Mutating an antibody Fv against the GspE N-terminal domain

The target is a type II secretion system protein GspE N-terminal domain-containing protein from Desulfuromonas sp.

Target sequence: MECSRQCLRFGELALKMGYITPEQLSTALARQEQDNRSNHHRVLGLILYDEGWMTTTQIEQVLKGVFLLPEADVSVR

Starting Fv, with VH and VL each numbered sequentially from its first residue: VH: EVQLVESGGGLVQPGGSLRLSCAASGFTFSDYIMSWVRQAPGKGPEWVANIHEHGDLTHYVDSVKGRFTISRDNAKNSLYLQMNSLRAEDTAVYYCARTEIRSNSFAYWGQGTLVTVSS VL: DIQMTQSPSSLSASVGDRVTVTCRASEFIDSFLNWYQQKPGKAPKVLIYAASKLQSGVPSRFSGSGSGTDFTLTISSLQPEDFATYYCQQAYNRPYTFGQGTKLEIK

The two are predicted to dock like this:
Amino acid sequence: MECSRQCLRFGELALKMGYITPEQLSTALARQEQDNRSNHHRVLGLILYDEGWMTTTQIEQVLKGVFLLPEADVSVR
Amino acid sequence: EVQLVESGGGLVQPGGSLRLSCAASGFTFSDYIMSWVRQAPGKGPEWVANIHEHGDLTHYVDSVKGRFTISRDNAKNSLYLQMNSLRAEDTAVYYCARTEIRSNSFAYWGQGTLVTVSS
Amino acid sequence: DIQMTQSPSSLSASVGDRVTVTCRASEFIDSFLNWYQQKPGKAPKVLIYAASKLQSGVPSRFSGSGSGTDFTLTISSLQPEDFATYYCQQAYNRPYTFGQGTKLEIK
């Protein structure tokens, strides 16, 4: 099961805001895929929180960015 | 200046209990994951447990699960470790450590408190 | 659990020497590796995080390299205050495990 469009937008914005590194995003996505294969589904933000890579405040800031301007970041895909 | 001060260590018999405390200052305590890290004589450090900034999520090394409980009181800037059913192999200096966001490194440590479990 | 093996267990060196210590993980840890210095009676002090990033306040003679399973800490010109025990620590998976240490002694 692949990361959804909203999941990828969350990850991309978290990178742009400097809250995570590319390596952390890649690792979190791989762990999400492993969870999905074992029928233990976790959203990306929960994985990043569980691993200590993002705080709840940072997750909220990213979520606000995704919900407020969801189409602007994908116009050049 | 970040400061972490542990207390509550001592000599205890196997099967006994101790409660460690850590007083934090010089930073916003509620913004950080906090950890207990222990070091047995002549050995490397061992991460024991952590607790997320709101106390909602905890993790433990397997050897202490069911015996140790990490907790925090953000109003008092304090971290705790309740240690029950102590064993000889729990003998160590116990450090309170701030867990750095993203790296999960321990950039700030207290002075440590010694726990000795001996008959 | 991810086992961290350091080499050598100890070494002797002189002030001014270039010193290299290594750390090997039992499985892939990407770049999620931290290096610490510890002096007797003191808590460990972080030197390097994320394999190669220098902690604020740490002298530039310390550097880290590696990714995957093999990592190196280098001290380019040893100073008297650098005689200590050095530990690596992986931050890839819980439990966050440390190596057994490398003791650096004055020759």

Every structure here, and every gain, loss or lack of change in binding, is computed rather than measured.

1. What happens if VH arginine 102 to lysine, VL aspartate 30 to asparagine and VL phenylalanine 32 to valine are made together? VH Arg102, in CDR-H3, hydrogen-bonds to the target's Gly18, Gln24 and Gly52 and rests against its Tyr19. In CDR-L1, VL Asp30 touches target Glu23, while VL Phe32 lies against Glu23, Gln24, Thr27 and Trp53. The variant is predicted to bind worse, so the starting design remains the baseline. It yields no reliable pose. Giving up a guanidinium group or an aromatic ring could be costly, but no single mutation can be blamed.

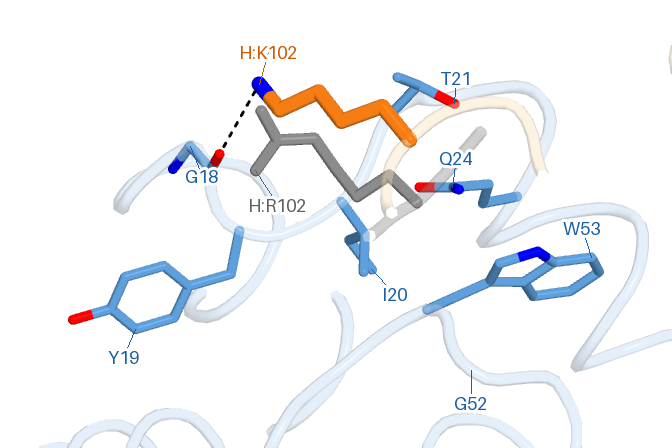
VH arginine 102 to lysine near target Gly18, Tyr19, Gln24 and Gly52, with the old side chain gray, the new one orange and the target's residues blue. The close-ups each come from a single predicted structure, whose polar contacts are dashed; the text counts only contacts that most of the models share.

2. How does the complex respond to VH histidine 52 to leucine? This CDR-H2 histidine sits against the target's Tyr49 and Asp50 and hydrogen-bonds to their backbone. The mutation is expected to hurt, and it is dropped. With no dependable placement of the variant, we can only suggest that a branched side chain fits poorly where a flat ring lay against the end of a helix.

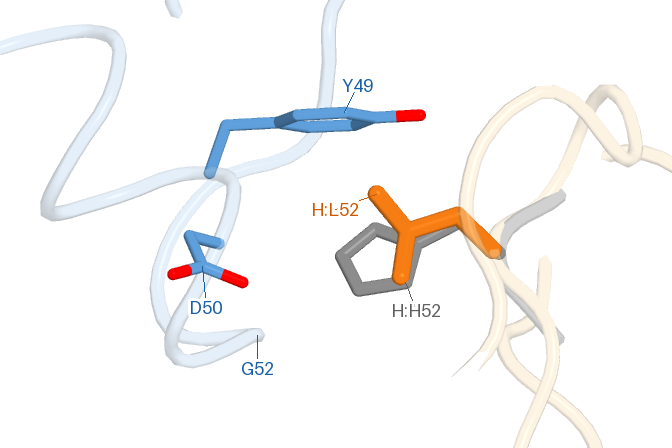
VH histidine 52 to leucine, laid onto the baseline's pose, beside target Tyr49, Asp50 and Gly52.

3. What about VH aspartate 56 to serine, VH isoleucine 101 to serine and VL aspartate 30 to asparagine? VH Asp56 in CDR-H2 touches and hydrogen-bonds to target Tyr49, VH Ile101 in CDR-H3 leans on target Thr55, and VL Asp30 meets target Glu23. The modelled interaction gets stronger, and all three mutations enter the baseline. VH Ser56 only grazes Tyr49, but VH Ser101 settles against target Trp53 and bonds through its backbone to Gln24. VL Asn30 stays on Glu23 and adds a hydrogen bond to target Thr27. VH Ile33 now reaches target Gly52, while VH Arg102 loses its backbone bond there. Removing negative charges near target Glu23 and Asp50 plausibly eases repulsion, though the credit belongs to the set.

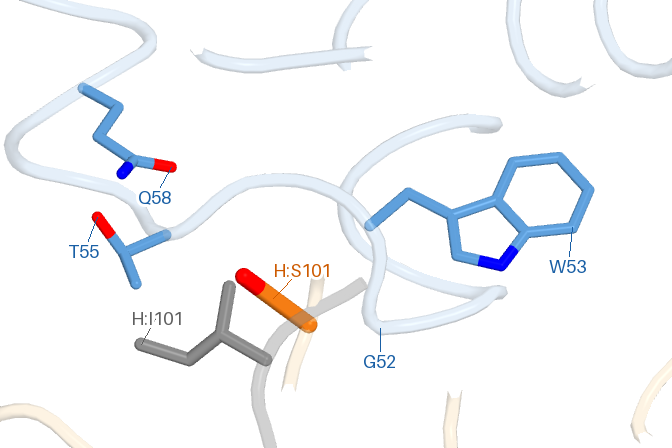
VH isoleucine 101 to serine, with target Gly52, Trp53, Thr55 and Gln58.

4. What does VH histidine 52 to glutamine do? In the current baseline, the histidine contacts target Tyr49 and Asp50 and hydrogen-bonds to the backbone of Tyr49. This mutation is predicted to destabilize the complex and is not kept. Glutamine preserves the hydrogen bond and the contact with Tyr49 but leaves Asp50, and VH Ser56 gains a bond to Tyr49. These small shifts do not fully explain the result, but they suggest that supplying the hydrogen bond is not enough to replace the ring.

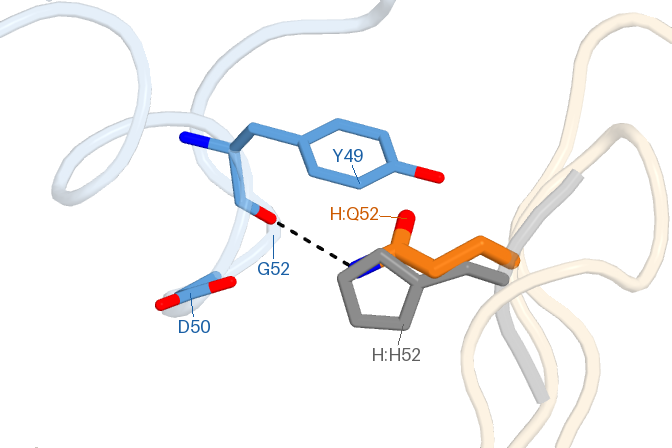
VH histidine 52 to glutamine, with target Tyr49, Asp50 and Gly52.

5. Moving to CDR-L3, what follows from VL tyrosine 92 to serine? The tyrosine rests on target Thr27, and its backbone hydrogen-bonds to target Arg31. Binding is predicted to be worse, and the tyrosine stays. Serine retains the backbone bond, which needs no particular side chain, but no longer covers Thr27. Elsewhere, VL Ser31 gains a bond to target Glu23 and VH Ser101 loses its bond to Gln24. The ring's contact with the helix is probably what is missed.

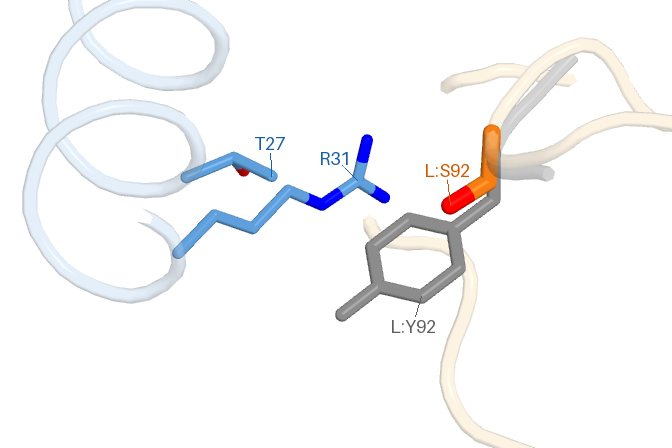
VL tyrosine 92 to serine, beside target Thr27 and Arg31.

6. What is the effect of VL phenylalanine 32 to aspartate? The phenyl ring lies across the target's Glu23, Gln24 and Thr27, all on one helix, and reaches Trp53 in a neighbouring loop. The modelled interaction gets much weaker, and the baseline stands. No trustworthy pose emerges. A likely reason is that aspartate cannot fill the ring's space and also brings a negative charge close to Glu23.

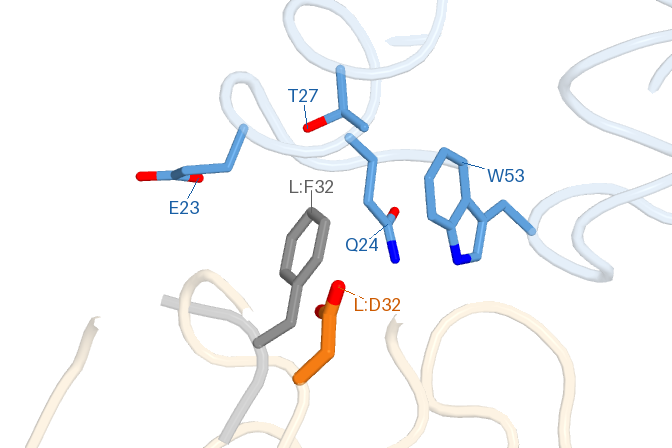
VL phenylalanine 32 to aspartate, among target Glu23, Gln24, Thr27 and Trp53.

7. And VL tyrosine 92 to arginine? Again the starting point is a ring on target Thr27 and a backbone bond to target Arg31. This variant is predicted to bind far worse and is set aside. Its position on the target is too uncertain to read contacts from. Like serine, arginine lacks the ring, and placing a positive charge near Arg31 may account for the heavier penalty.

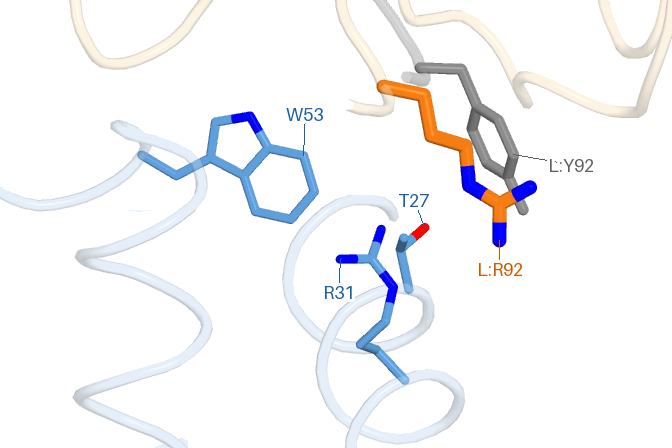
VL tyrosine 92 to arginine, with target Thr27, Arg31 and Trp53.

8. What comes of combining VH histidine 52 to leucine, VH arginine 102 to tyrosine and VL tyrosine 92 to glutamine? VH His52 meets target Tyr49 and Asp50, VH Arg102 now bonds through its backbone to target Gln24, and VL Tyr92 engages target Thr27 and Arg31. Together they are expected to hurt a great deal, and none is carried forward. The model cannot place this variant with confidence. The leucine was already unfavorable alone, as were other replacements of VL Tyr92, so the round says little about VH position 102 itself.

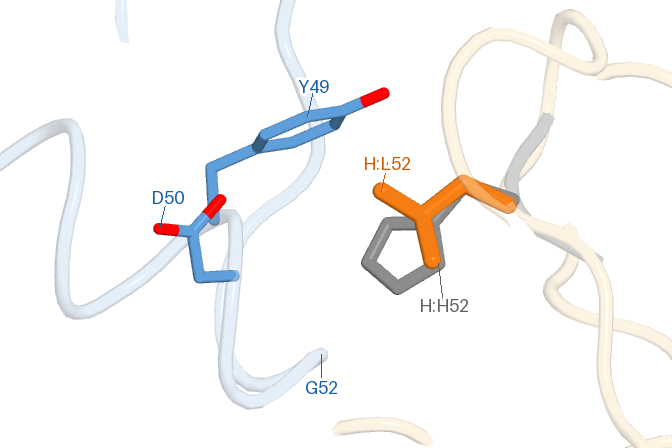
VH histidine 52 to leucine, overlaid on the baseline's pose, near target Tyr49, Asp50 and Gly52.

9. What difference does VH glutamate 53 to aspartate make? The glutamate, in CDR-H2, lies against target Thr55, and the mutation keeps its charge while shortening it by one methylene. It is predicted to stabilize the complex and joins the baseline. VH Asp53 touches both Thr55 and Thr56 of the target and hydrogen-bonds to the side chain and backbone of Thr56. VH Arg102 also regains contact with target Tyr19. Thr56 sits at the start of a helix, where backbone NH groups lack partners, and the shorter side chain seems to hold its carboxylate at a suitable distance to cap it.

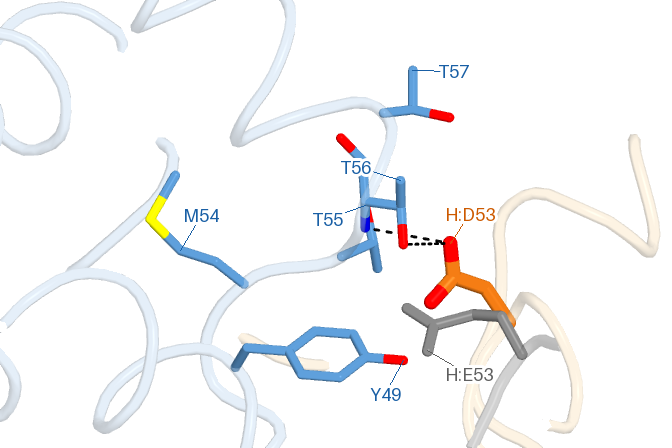
VH glutamate 53 to aspartate, with target Tyr49, Thr55, Thr56 and Thr57.

10. How does the design fare with VH aspartate 31 to lysine, VH isoleucine 33 to leucine and VH serine 101 to phenylalanine? In CDR-H1, VH Asp31 brushes target Thr55 and Thr57, and VH Ile33 rests on target Gly52. VH Ser101 contacts target Trp53 and Gln24. The modelled interaction weakens, so all three are discarded. VH Lys31 skims Thr55, VH Leu33 stays on Gly52, and VH Phe101 keeps the serine's contacts while adding Thr55. VH Asp53 gains a bond to target Tyr49, and VH Arg102 trades target Tyr19 for Thr21. The contacts offer no clear explanation, and the mutations' effects cannot be separated.

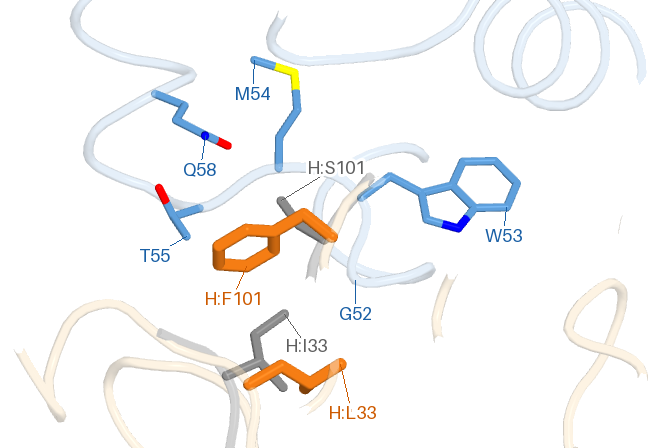
VH serine 101 to phenylalanine and VH isoleucine 33 to leucine, with target Gly52, Trp53 and Thr55.

11. What if we take VH aspartate 53 to glycine, VH serine 101 to asparagine and VL phenylalanine 32 to tyrosine at once? VH Asp53 engages target Thr55 and Thr56, VH Ser101 meets target Gln24 and Trp53, and VL Phe32 spans target Glu23, Gln24, Thr27 and Trp53. Much worse binding is predicted, leaving the baseline unchanged. There is no credible pose to inspect. Glycine necessarily gives up the carboxylate that bonded to Thr56, but either of the other mutations could matter as much or more.

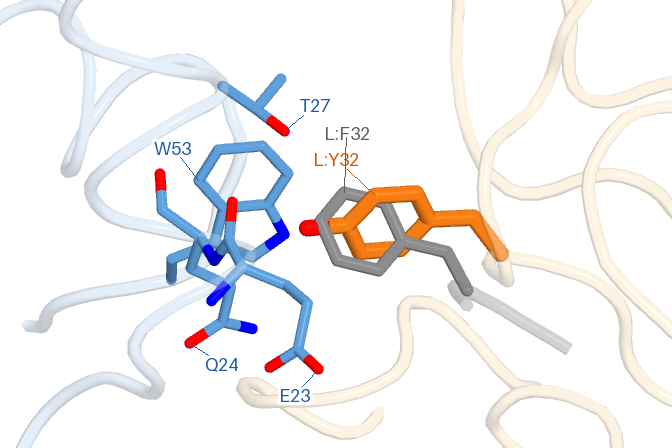
VL phenylalanine 32 to tyrosine, with target Glu23, Gln24, Thr27 and Trp53.

12. How does VH leucine 57 to isoleucine play out? This CDR-H2 leucine lies against target Tyr49 and Asp50. The swap is expected to hurt and is not adopted. Isoleucine keeps Tyr49 but loses touch with Asp50. The two side chains are equal in size, so shape is the probable cause: isoleucine branches closer to the backbone and may sit less comfortably on the helix.

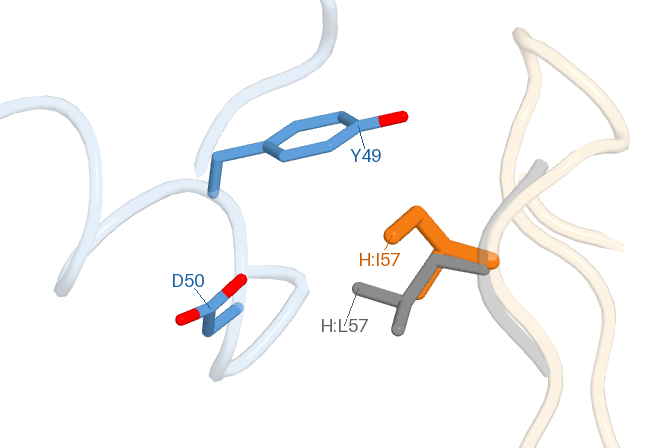
VH leucine 57 to isoleucine, beside target Tyr49 and Asp50.

13. Back in CDR-H3, what results from VH asparagine 104 to threonine? The asparagine hydrogen-bonds to the backbone of target Glu51. The variant is predicted to bind better and becomes the baseline. VH Thr104 loses that bond and makes only glancing contact with target Trp53. Around it, however, new hydrogen bonds form from VH Ser101 to the backbone of target Gly52, from VH Arg102 to the backbone of target Ile20, and from VH Ser56 to target Tyr49. VH Arg102 lets go of target Tyr19. The benefit appears indirect, with threonine perhaps allowing the loop to seat its neighbours better.

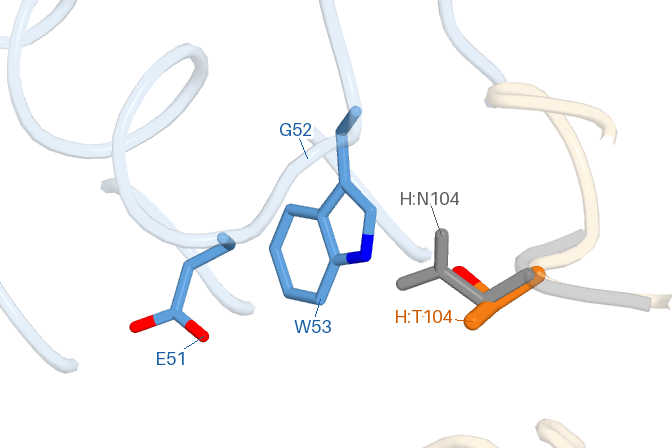
VH asparagine 104 to threonine, with target Glu51, Gly52 and Trp53.

14. Where does VH histidine 52 to methionine lead? The histidine still touches target Tyr49 and Asp50 and bonds to the Tyr49 backbone. Predicted binding is about the same, and the baseline keeps histidine. Methionine makes no hydrogen bond but lies against target Tyr49 and Gly52. VH Ser101 loses its bond to Gly52, and VH Arg102 shifts from target Thr21 to Tyr19. So the histidine's bond seems dispensable when the packing suits. A flexible, nonpolar chain may find a fit that branched leucine and polar glutamine did not, although those were tried on earlier baselines.

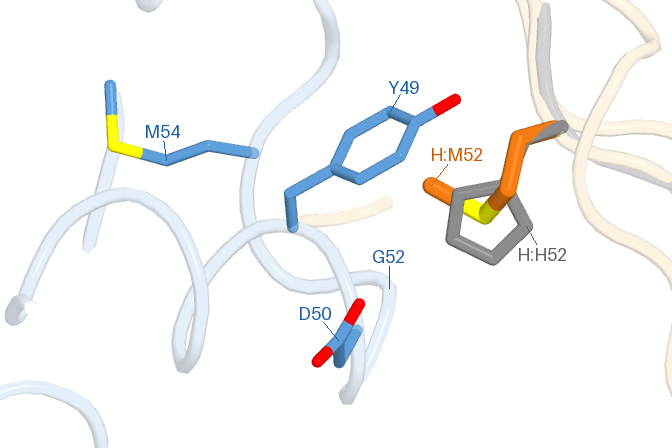
VH histidine 52 to methionine, with target Tyr49, Asp50, Gly52 and Met54.

15. What does VL phenylalanine 32 to tyrosine do on its own? The ring touches target Glu23, Gln24, Thr27 and Trp53, and the mutation adds just a hydroxyl. It is predicted to destabilize the complex severely, so phenylalanine remains. Tyrosine keeps those contacts and adds hydrogen bonds to Thr27 and the backbone of Glu23 and Gln24, while VH His54 gains one to target Thr56. But VL Asn30 loses its bond to Thr27, VL Tyr92 loses its contact there, and VH Ser56 loses its bond to target Tyr49. The hydroxyl may crowd a snug site and displace its neighbours, though the contacts hardly account for so large a drop. This mutation may also have contributed to the result of round 11.

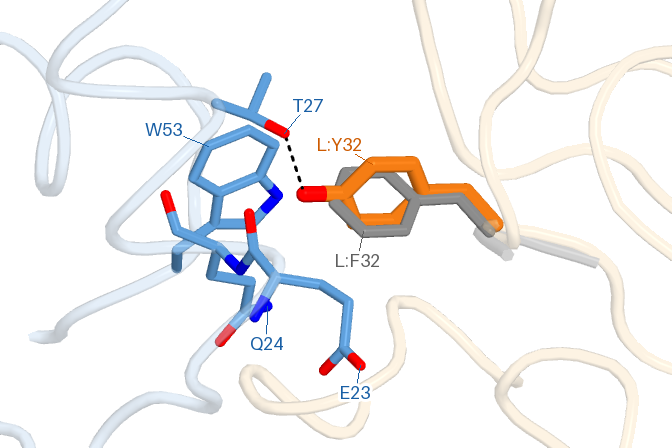
VL phenylalanine 32 to tyrosine, among target Glu23, Gln24, Thr27 and Trp53.

The best design overall is the baseline from round 13. It carries VH glutamate 53 to aspartate, aspartate 56 to serine, isoleucine 101 to serine and asparagine 104 to threonine, along with VL aspartate 30 to asparagine. It is predicted to bind far better than the starting Fv, and its interface is modelled with confidence.

Final sequence: VH: EVQLVESGGGLVQPGGSLRLSCAASGFTFSDYIMSWVRQAPGKGPEWVANIHDHGSLTHYVDSVKGRFTISRDNAKNSLYLQMNSLRAEDTAVYYCARTESRSTSFAYWGQGTLVTVSS VL: DIQMTQSPSSLSASVGDRVTVTCRASEFINSFLNWYQQKPGKAPKVLIYAASKLQSGVPSRFSGSGSGTDFTLTISSLQPEDFATYYCQQAYNRPYTFGQGTKLEIK

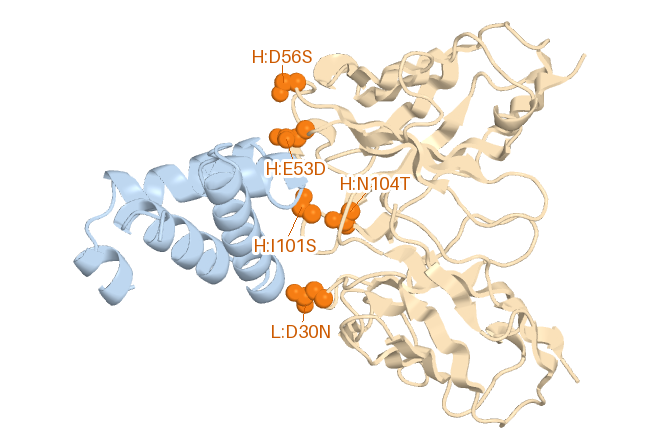
The whole final complex, with the target pale blue, the binder pale orange and the side chains that differ from the start as orange spheres.

What, then, does this target want from a binder? Along its helix from Glu23 to Arg31, the predictions favor aromatic cover: phenylalanine at VL 32, reaching across to target Trp53, and tyrosine at VL 92 over target Thr27. A neutral VL Asn30 beside them and VL Asn93 bonding to target Arg31 complete that patch. Around target Tyr49 and Asp50, they favor histidine or methionine at VH 52 and leucine at VH 57, with VL Arg94 bonding to the Asp50 backbone. At target Thr56, they favor the short carboxylate of VH Asp53.

In CDR-H3, the favored arrangement has threonine at VH 104, with VH Ser101 and Arg102 bonding to the target's backbone at Gly52, Gly18 and Ile20. The residues at VH 56, 101 and 102 and VL 30 were only ever changed in groups, so their individual worth is less certain.

The predictions argue against aspartate or even tyrosine at VL 32, serine or arginine at VL 92, leucine or glutamine at VH 52, and isoleucine at VH 57. Across this surface they favor side chains that fit and leave their neighbours well placed, and an added hydrogen bond does not by itself promise a gain.